# Reading mutations in an antibody against a Bacteroidales Inhibitor I9 domain-containing protein

The target is an Inhibitor I9 domain-containing protein from Bacteroidales, possibly just one domain of it: MDKISFELQREMNSRPFGEFDVIITLMEGVNADSLNLKSYRVLMSNILAARLTAKEVQALAQNEGVEAIEPDAQVGIL

The starting binder is an antibody Fv: VH: QVQLVQSGAEVKKPGASVKVSCKASGYAISSANMNWVRQAPGQGLEWMGSIARYRITTYYDEKFQGRVTMTRDTSISTAYMELSRLRSDDTAVYYCARINLKNPYGMEYWGQGTTVTVSS VL: DIQMTQSPSFLSASVGDRVTITCRASQSIQDWLAWYQQKPEKAPKRLIYKASSLESGVPSRFSGSGSGTEFTLTISSLQPEDFATYYCQQVFTVYSTFGQGTKLEIK

Here is the predicted structure of the unmutated complex.
């Protein structure tokens, strides 16, 4: 299973040194602190929002506690 | 099942604009990336741009930057491509095509095409 | 901008022949490549996705291979209905691009 959504991966392929606003879905029972993120917002008990580099997204995809990473569709809506 | 139906053929003069519609059925238009591809007579496929399903983000090929606008209206499941300042070399068949986010390696469904003829 | 170059641009072959069409990317696109068949007056039809995965309903005589920068589409035993133009496309970046096409004529 590819944890990084297709849309996010294509954006990262296009801007390999960019930053991306993402939604991170955690596996059940996983504590967000275990991810070693510098900054994030908790949206729900197992859903986080963060702004990450491509390298940070790739590293996060290797974490067993992470179920999915996808673009934050709500960023830019005020 | 999934179907993309485009607006009818258009004949335009140089300097005019054209707006082609692409109505989707069998899926929510907000759940897929919509792409626009054109093909001049006797020529190959030319990717023009896309509108992403999130944040109304658009990506345009450099060739069309400044002349093309891609939009969608989710309430009627319809995507649009508008090309302005038309020239005779814009004569082509214009296709909408979608990328399925569950099988995203290419465009699985295509509209029937809309012929746009630009002549003086 | 990723350039996709197909060869040959034009191919003439007989029913039953094995034909191979190649596609070269100007930089690695991993396996994020699709192949399309287009018949006259028709929209393109996806045959192969992810370089080598056969689309449902496409005859098994079609196959794709390659990764990185070099890709091939093979028709193992050419049939009369395979007369068409074939295109490769990269979907690796949000600025997708097509090869220029290969027109296949059946003798």
């Amino acid at each position: 299973m590819d944890k990084i959504s297709f849309e996010l991966q294509r954006e990262m392929n296009s801007r390999p040194f960019g930053e991306f606003d993402v939604i991170i879905t955690l596996m059940e029972g996983v504590n967000a602190d275990s991810l070693n993120l510098k900054s994030y917002r908790v949206l729900m008990s197992n859903i986080l929002a963060a702004r990450l580099t491509a390298k940070e997204v790739q590293a996060l995809a290797q974490n067993e506690g992470v179920e999915a990473i996808e673009p934050d569709a709500q960023v830019g809506i005020l | 099942q999934v179907q993309l139906v485009q607006s009818g053929a258009e004949v335009k003069k140089p300097g005019a604009s054209v707006k082609v519609s692409c109505k989707a059925s069998g899926y929510a238009i907000s759940s897929a990336n919509m792409n626009w591809v054109r093909q001049a007579p006797g020529q190959g496929l030319e990717w023009m741009g896309s509108i992403a399903r999130y944040r109304i983000t658009t990506y345009y090929d450099e060739k069309f930057q400044g002349r093309v606008t891609m939009t969608r209206d989710t309430s009627i499941s319809t995507a649009y491509m508008e090309l302005s300042r038309l020239r005779s070399d814009d004569t082509a068949v214009y296709y909408c095509a979608r990328i399925n986010l569950k099988n995203p390696y290419g465009m699985e469904y295509w509209g029937q095409g809309t012929t746009v003829t630009v002549s003086s | 901008d990723i350039q996709m170059t197909q060869s040959p641009s034009f191919l003439s072959a007989s029913v039953g022949d094995r034909v191979t069409i190649t596609c070269r990317a100007s930089q690695s696109i991993q396996d994020w490549l699709a192949w399309y068949q287009q018949k006259p007056e028709k929209a393109p039809k996806r045959l192969i996705y992810k370089a080598s995965s056969l689309e449902s309903g496409v005859p098994s005589r079609f196959s794709g291979s390659g990764s990185g920068t070099e890709f091939t589409l093979t028709i193992s035993s050419l049939q009369p209905e395979d007369f068409a133009t074939y295109y490769c496309q990269q979907v690796f970046t949000v600025y997708s691009t097509f090869g220029q096409g290969t027109k296949l004529e059946i003798k």

The site centres on a helical stretch of the target that presents F6, E7, Q9, R10, E11, N13 and S14. Beside it lie target P71, in a strand, and the loop residues A73 to G76. At the start, heavy CDR-H2 meets the two glutamates, the strand and the loop. Heavy CDR-H3 and light CDR-L1 cover target F6, while light CDR-L3 runs along the helix from R10 to S14.

All structures and effects described here come from computation, and none has been measured in an experiment. Residues are numbered sequentially along each chain, not by an antibody convention, and binder residues are marked heavy or light. Each design is made from and compared with the reference, meaning the best design so far.

## Design 1

What do heavy N33A and light W32F do to the starting binder?

Prediction: The pair strengthens predicted binding. In CDR-H1, heavy N33 only grazes target E7 and R10, and alanine makes no lasting contact. In CDR-L1, light F32 keeps the tryptophan's packing against target F6 and Q9 but no longer reaches R10. The smaller side chains may leave that arginine more room, though neither mutation is tested alone. Both are carried forward.

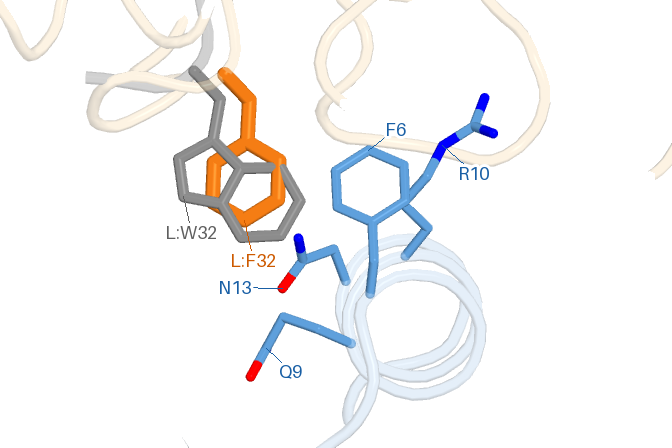
Light W32F is shown with the old side chain in gray, the new one in orange, and target F6, Q9, R10 and N13 in blue. Each close-up shows one of several predicted models, with close polar atoms joined by dashes; the description keeps to bonds found in a majority of the models.

## Design 2

How does heavy P104N, in CDR-H3, compare with the reference?

Prediction: Predicted affinity is lower. Proline and asparagine both rest against target F6, so the contacts alone do not explain the loss. A rigid, nonpolar proline plausibly suits a phenyl ring better than a polar amide does, and it may also steady the loop. The reference keeps proline.

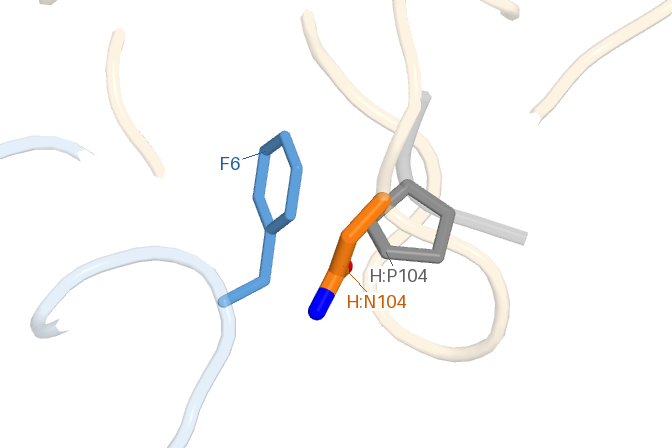
Heavy P104N is shown beside target F6.

## Design 3

What follows from combining heavy Y59F, heavy Y105H and light T93Y?

Prediction: Binding is predicted to be much weaker. Without its hydroxyl, heavy F59 in CDR-H2 loses a marginal contact with target E11. Heavy H105 in CDR-H3 still meets target F6, but with a smaller, more polar ring. Light Y93 in CDR-L3 keeps the backbone hydrogen bond to target R10 and the packing on S14, and adds packing on N13. The loss cannot be assigned to one mutation, and none is kept.

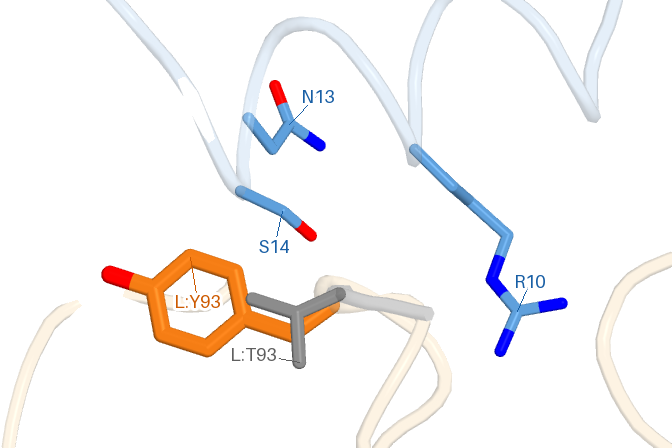
Light T93Y is shown with target R10, N13 and S14.

## Design 4

Where do heavy I56G, I99P and M107L leave the binder?

Prediction: Together they give higher predicted affinity. Heavy G56 in CDR-H2 gives up packing against target I77, and heavy P99 in CDR-H3 loses faint contacts with target F6 and E7. Heavy position 107, also in CDR-H3, has no stable contact before or after. Meanwhile, heavy R53 gains packing against target E7. Since glycine and proline alter backbone preferences, the benefit may come through loop shape. All three join the reference.

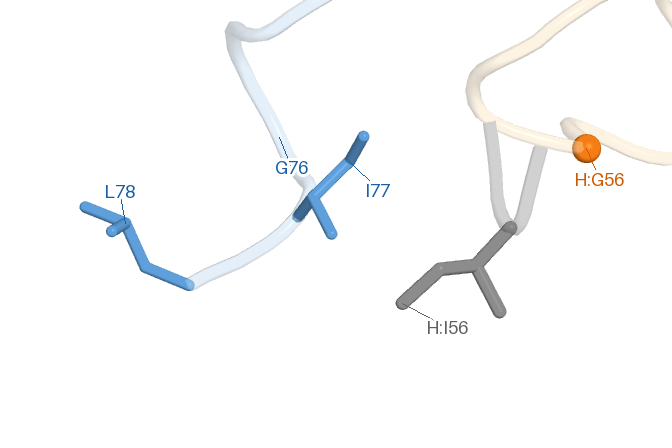
Heavy I56G is shown near target G76, I77 and L78.

## Design 5

What is the effect of heavy S50E in CDR-H2?

Prediction: Modelled binding becomes stronger. The serine has no steady partner on the target, whereas the glutamate forms a salt bridge with target R10. Its extra length and negative charge probably let it reach and complement an arginine that the light CDR-L3 backbone already holds. This single mutation earns the credit and is carried forward.

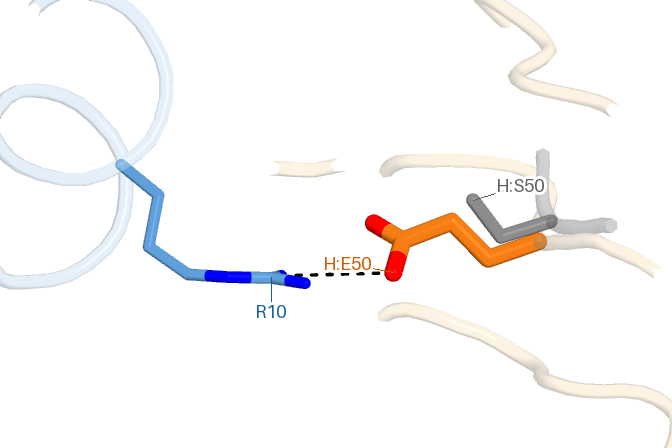
Heavy S50E is shown with target R10.

## Design 6

How does the binder respond to light F92L in CDR-L3?

Prediction: Predicted affinity falls sharply. Light F92 lies against target N13 and hydrogen bonds to it through the backbone. With leucine, the binder cannot be placed reliably on the target, so there are no new contacts to interpret. The result suggests that being hydrophobic is not enough here. The reference is unchanged.

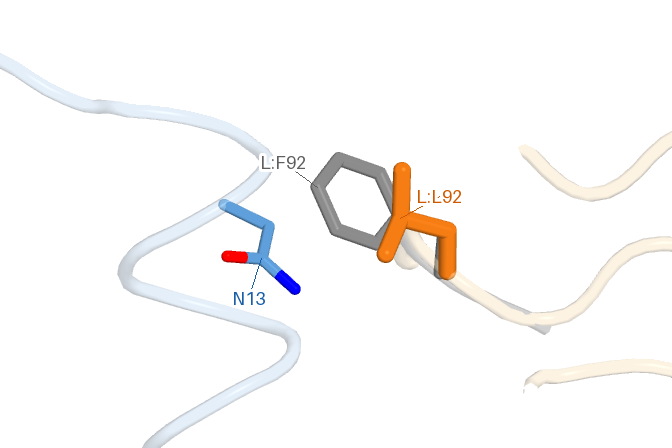
Light F92L is shown beside target N13.

## Design 7

What happens with light F32W and light V94R?

Prediction: The result is far weaker predicted binding. Light W32 regains its contact with target R10, while light V91 loses packing against target F6. In CDR-L3, light R94 keeps the backbone hydrogen bond to target S14 but trades valine's packing on R10 and E11 for salt bridges with E7 and E11. It also puts a positive charge near target R10. Repulsion and crowding may outweigh the new bridges, although the two mutations are not separated. Both are dropped.

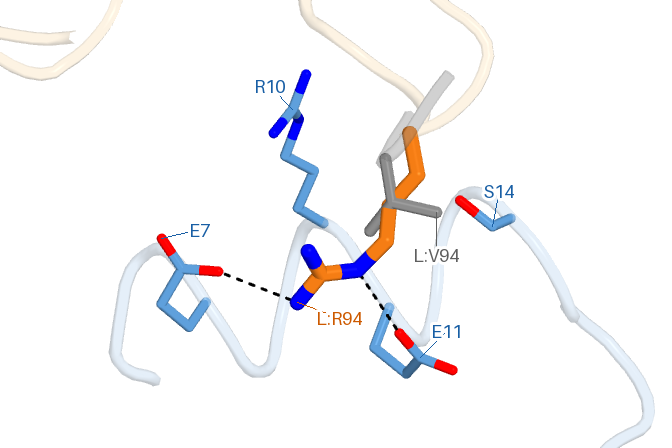
Light V94R is shown with target E7, R10, E11 and S14.

## Design 8

How do light F32N and light S96P fare together?

Prediction: Computed affinity is lower than the reference's. Light N32 merely brushes target F6, where phenylalanine covers both F6 and Q9. Light position 96 stays at the edge of target R10, but light V91 and T93 lose their backbone hydrogen bonds to that arginine, and light T93 comes away from target N13. Either the missing ring or a proline-induced shift in CDR-L3 could be responsible. Neither mutation is retained.

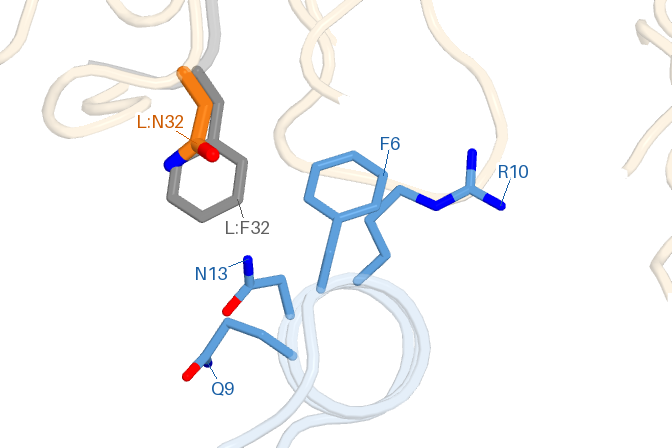
Light F32N is shown with target F6, Q9, R10 and N13.

## Design 9

What does light F92N do on its own?

Prediction: It makes predicted binding much weaker. Asparagine preserves the contacts with target N13 and even adds a hydrogen bond, but light V91 and T93 lose their backbone hydrogen bonds to target R10. The phenyl ring may help seat the whole loop, a role that an extra local bond cannot replace. Phenylalanine stays.

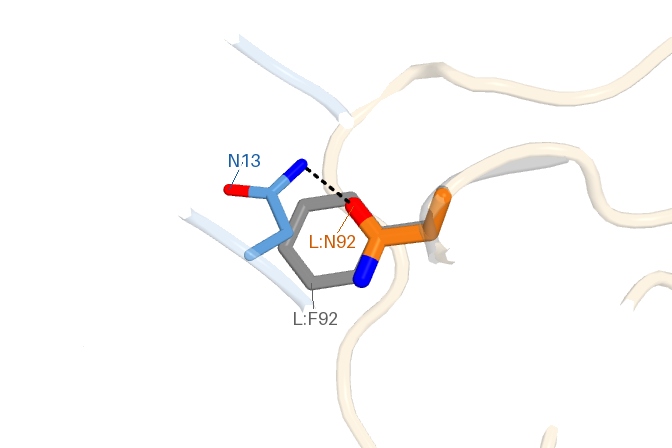
Light F92N is shown beside target N13.

## Design 10

What comes of pairing heavy Y54R with light F92L?

Prediction: Affinity is expected to be far lower. Heavy Y54 in CDR-H2 spans target E7, P71 and A73, whereas arginine touches only A73. Heavy R55 gains a hydrogen bond to the backbone of target D72, and light L92 here retains the contacts with target N13. Because light F92L alone is already very costly, the effect of losing the tyrosine is uncertain. The reference stands.

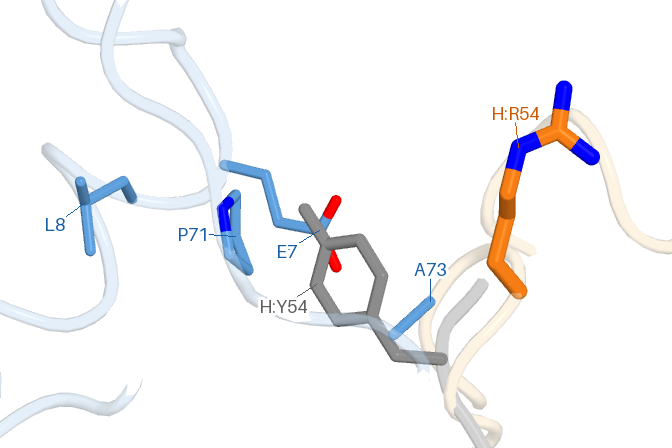
Heavy Y54R is shown with target E7, L8, P71 and A73.

## Design 11

How does a design with heavy R55K, light F92H and light S96T compare?

Prediction: Its modelled binding is much weaker. Heavy K55 in CDR-H2 stays against target Q74 and adds a salt bridge with D21, while light H92 adds a hydrogen bond to target N13. However, light T96 loses a faint contact with target R10, and the backbone bonds from light V91 and T93 to that arginine disappear. The resemblance to design 9 points to light position 92, without proving it responsible. None is carried forward.

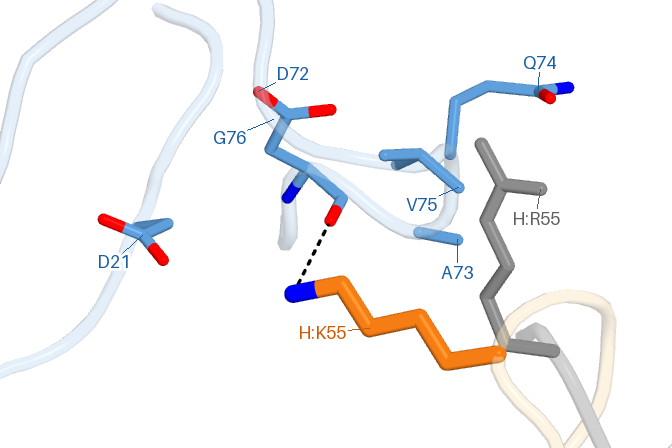
Heavy R55K is shown with target D21 and D72 to G76.

## Design 12

What is the combined effect of heavy R55P, heavy Y105F and light T93D?

Prediction: They lower predicted affinity. Heavy P55 contacts target G76 in place of Q74, and heavy F105 remains against target F6. Light D93 keeps its backbone bond to target R10 and its packing on S14, but loses N13. The altered packing at heavy 55 or light 93 could account for the decline. All three are set aside.

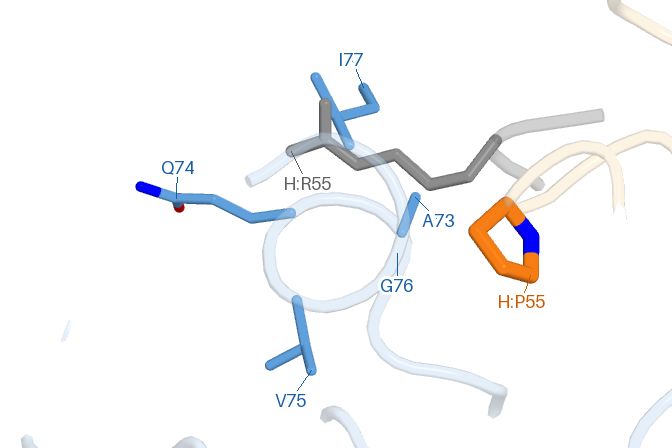
Heavy R55P is shown near target A73 to I77.

## Design 13

What changes with light V94Q?

Prediction: Binding is computed to be weaker. Glutamine still lies against target E11 but no longer against R10, and a side-chain hydrogen bond to target S14 replaces the backbone one. Heavy R55 gains a hydrogen bond to the backbone of target V75, which evidently does not compensate. Compact valine seems to fit the helix better, and it is kept.

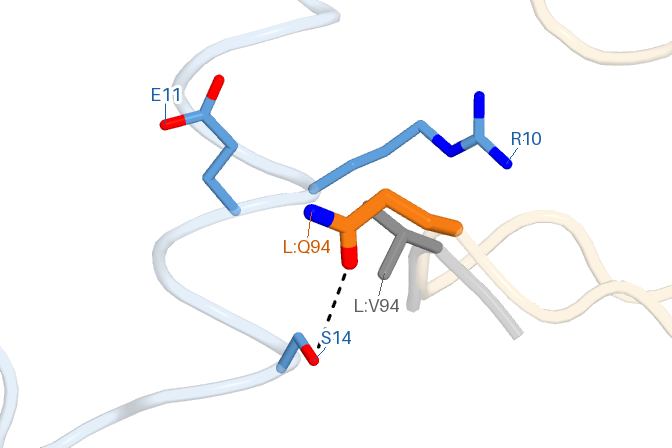
Light V94Q is shown with target R10, E11 and S14.

## Design 14

How do heavy R55F and light V94I affect the reference?

Prediction: Predicted affinity drops steeply. Heavy F55 packs against target A73 instead of Q74. Light I94 preserves valine's contacts and adds a backbone hydrogen bond to target R10. These modest changes do not explain so large a loss, and neither mutation is isolated. Both are discarded.

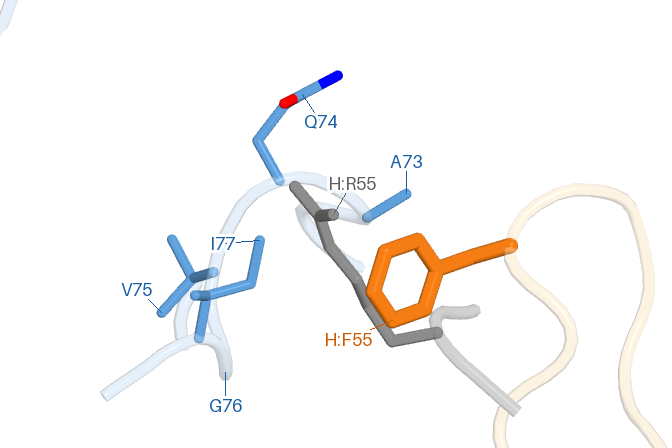
Heavy R55F is shown near target A73 to I77.

## Design 15

What does light S53N do in CDR-L2?

Prediction: Predicted binding is essentially unchanged. Neither serine nor asparagine makes a steady contact with the target, which fits a neutral exchange of small polar residues outside the interface. The reference retains serine.

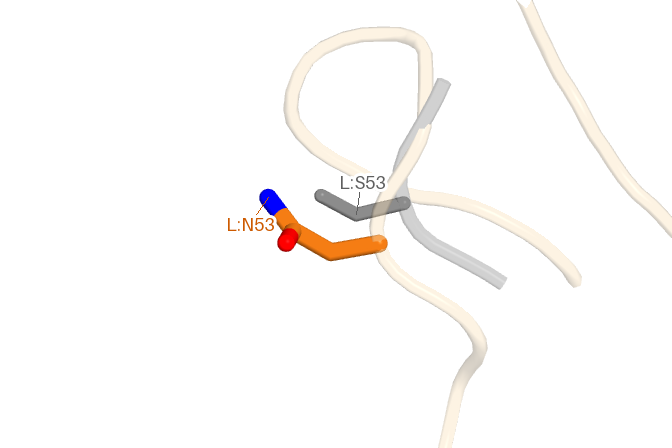
Light S53N is shown with no target residue close enough to draw.

## Design 16

How does heavy Y105F behave alone?

Prediction: Computed affinity stays about level. Both rings pack against target F6, so the hydroxyl appears dispensable. This also suggests that the loss in design 12 comes from one or both of its other mutations. Tyrosine remains in the reference.

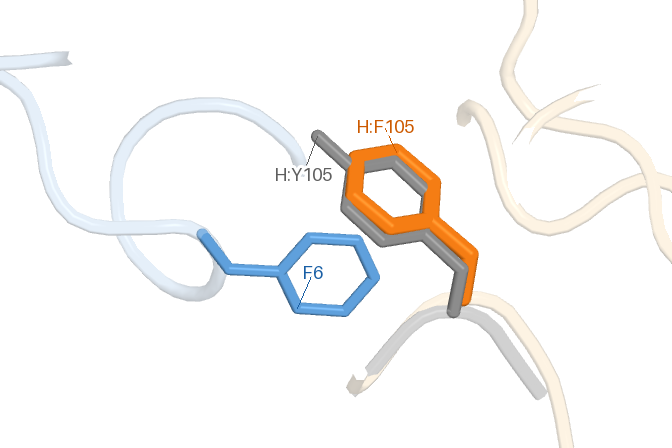
Heavy Y105F is shown beside target F6.

## The best design and what the target favors

Design 5 is the best overall, with far stronger predicted binding than the start and a confidently modelled interface. It carries heavy N33A, S50E, I56G, I99P and M107L, together with light W32F.

Its sequence is: VH: QVQLVQSGAEVKKPGASVKVSCKASGYAISSAAMNWVRQAPGQGLEWMGEIARYRGTTYYDEKFQGRVTMTRDTSISTAYMELSRLRSDDTAVYYCARPNLKNPYGLEYWGQGTTVTVSS VL: DIQMTQSPSFLSASVGDRVTITCRASQSIQDFLAWYQQKPEKAPKRLIYKASSLESGVPSRFSGSGSGTEFTLTISSLQPEDFATYYCQQVFTVYSTFGQGTKLEIK

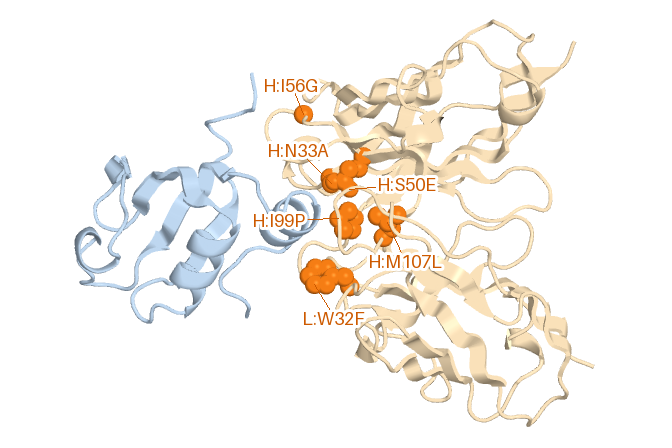
The whole final complex is shown with the target in pale blue, the binder in pale orange, and side chains that differ from the start as orange spheres.

The predictions favor a binder that holds target R10 with both a glutamate at heavy 50 and the backbone of light V91 and T93. In that light loop, they favor phenylalanine at 92, against target N13, and compact valine at 94, against target R10 and E11.

Around target F6, they favor largely nonpolar rings: proline at heavy 104, tyrosine or phenylalanine at heavy 105, and phenylalanine at light 32. That last choice, like heavy A33, G56, P99 and L107, is supported only in combination. Heavy CDR-H2 completes the interface, with heavy R53 bridging to target E7, heavy Y59 hydrogen bonding to target E11, heavy Y54 spanning target E7, P71 and A73, and heavy R55 resting on target Q74.

The predictions disfavor leucine or polar replacements at light 92, longer polar side chains at light 94, and asparagine at heavy 104. An added hydrogen bond or salt bridge is no guarantee of higher predicted affinity, especially when it comes with a poorer hold on target R10 or a positive charge beside it.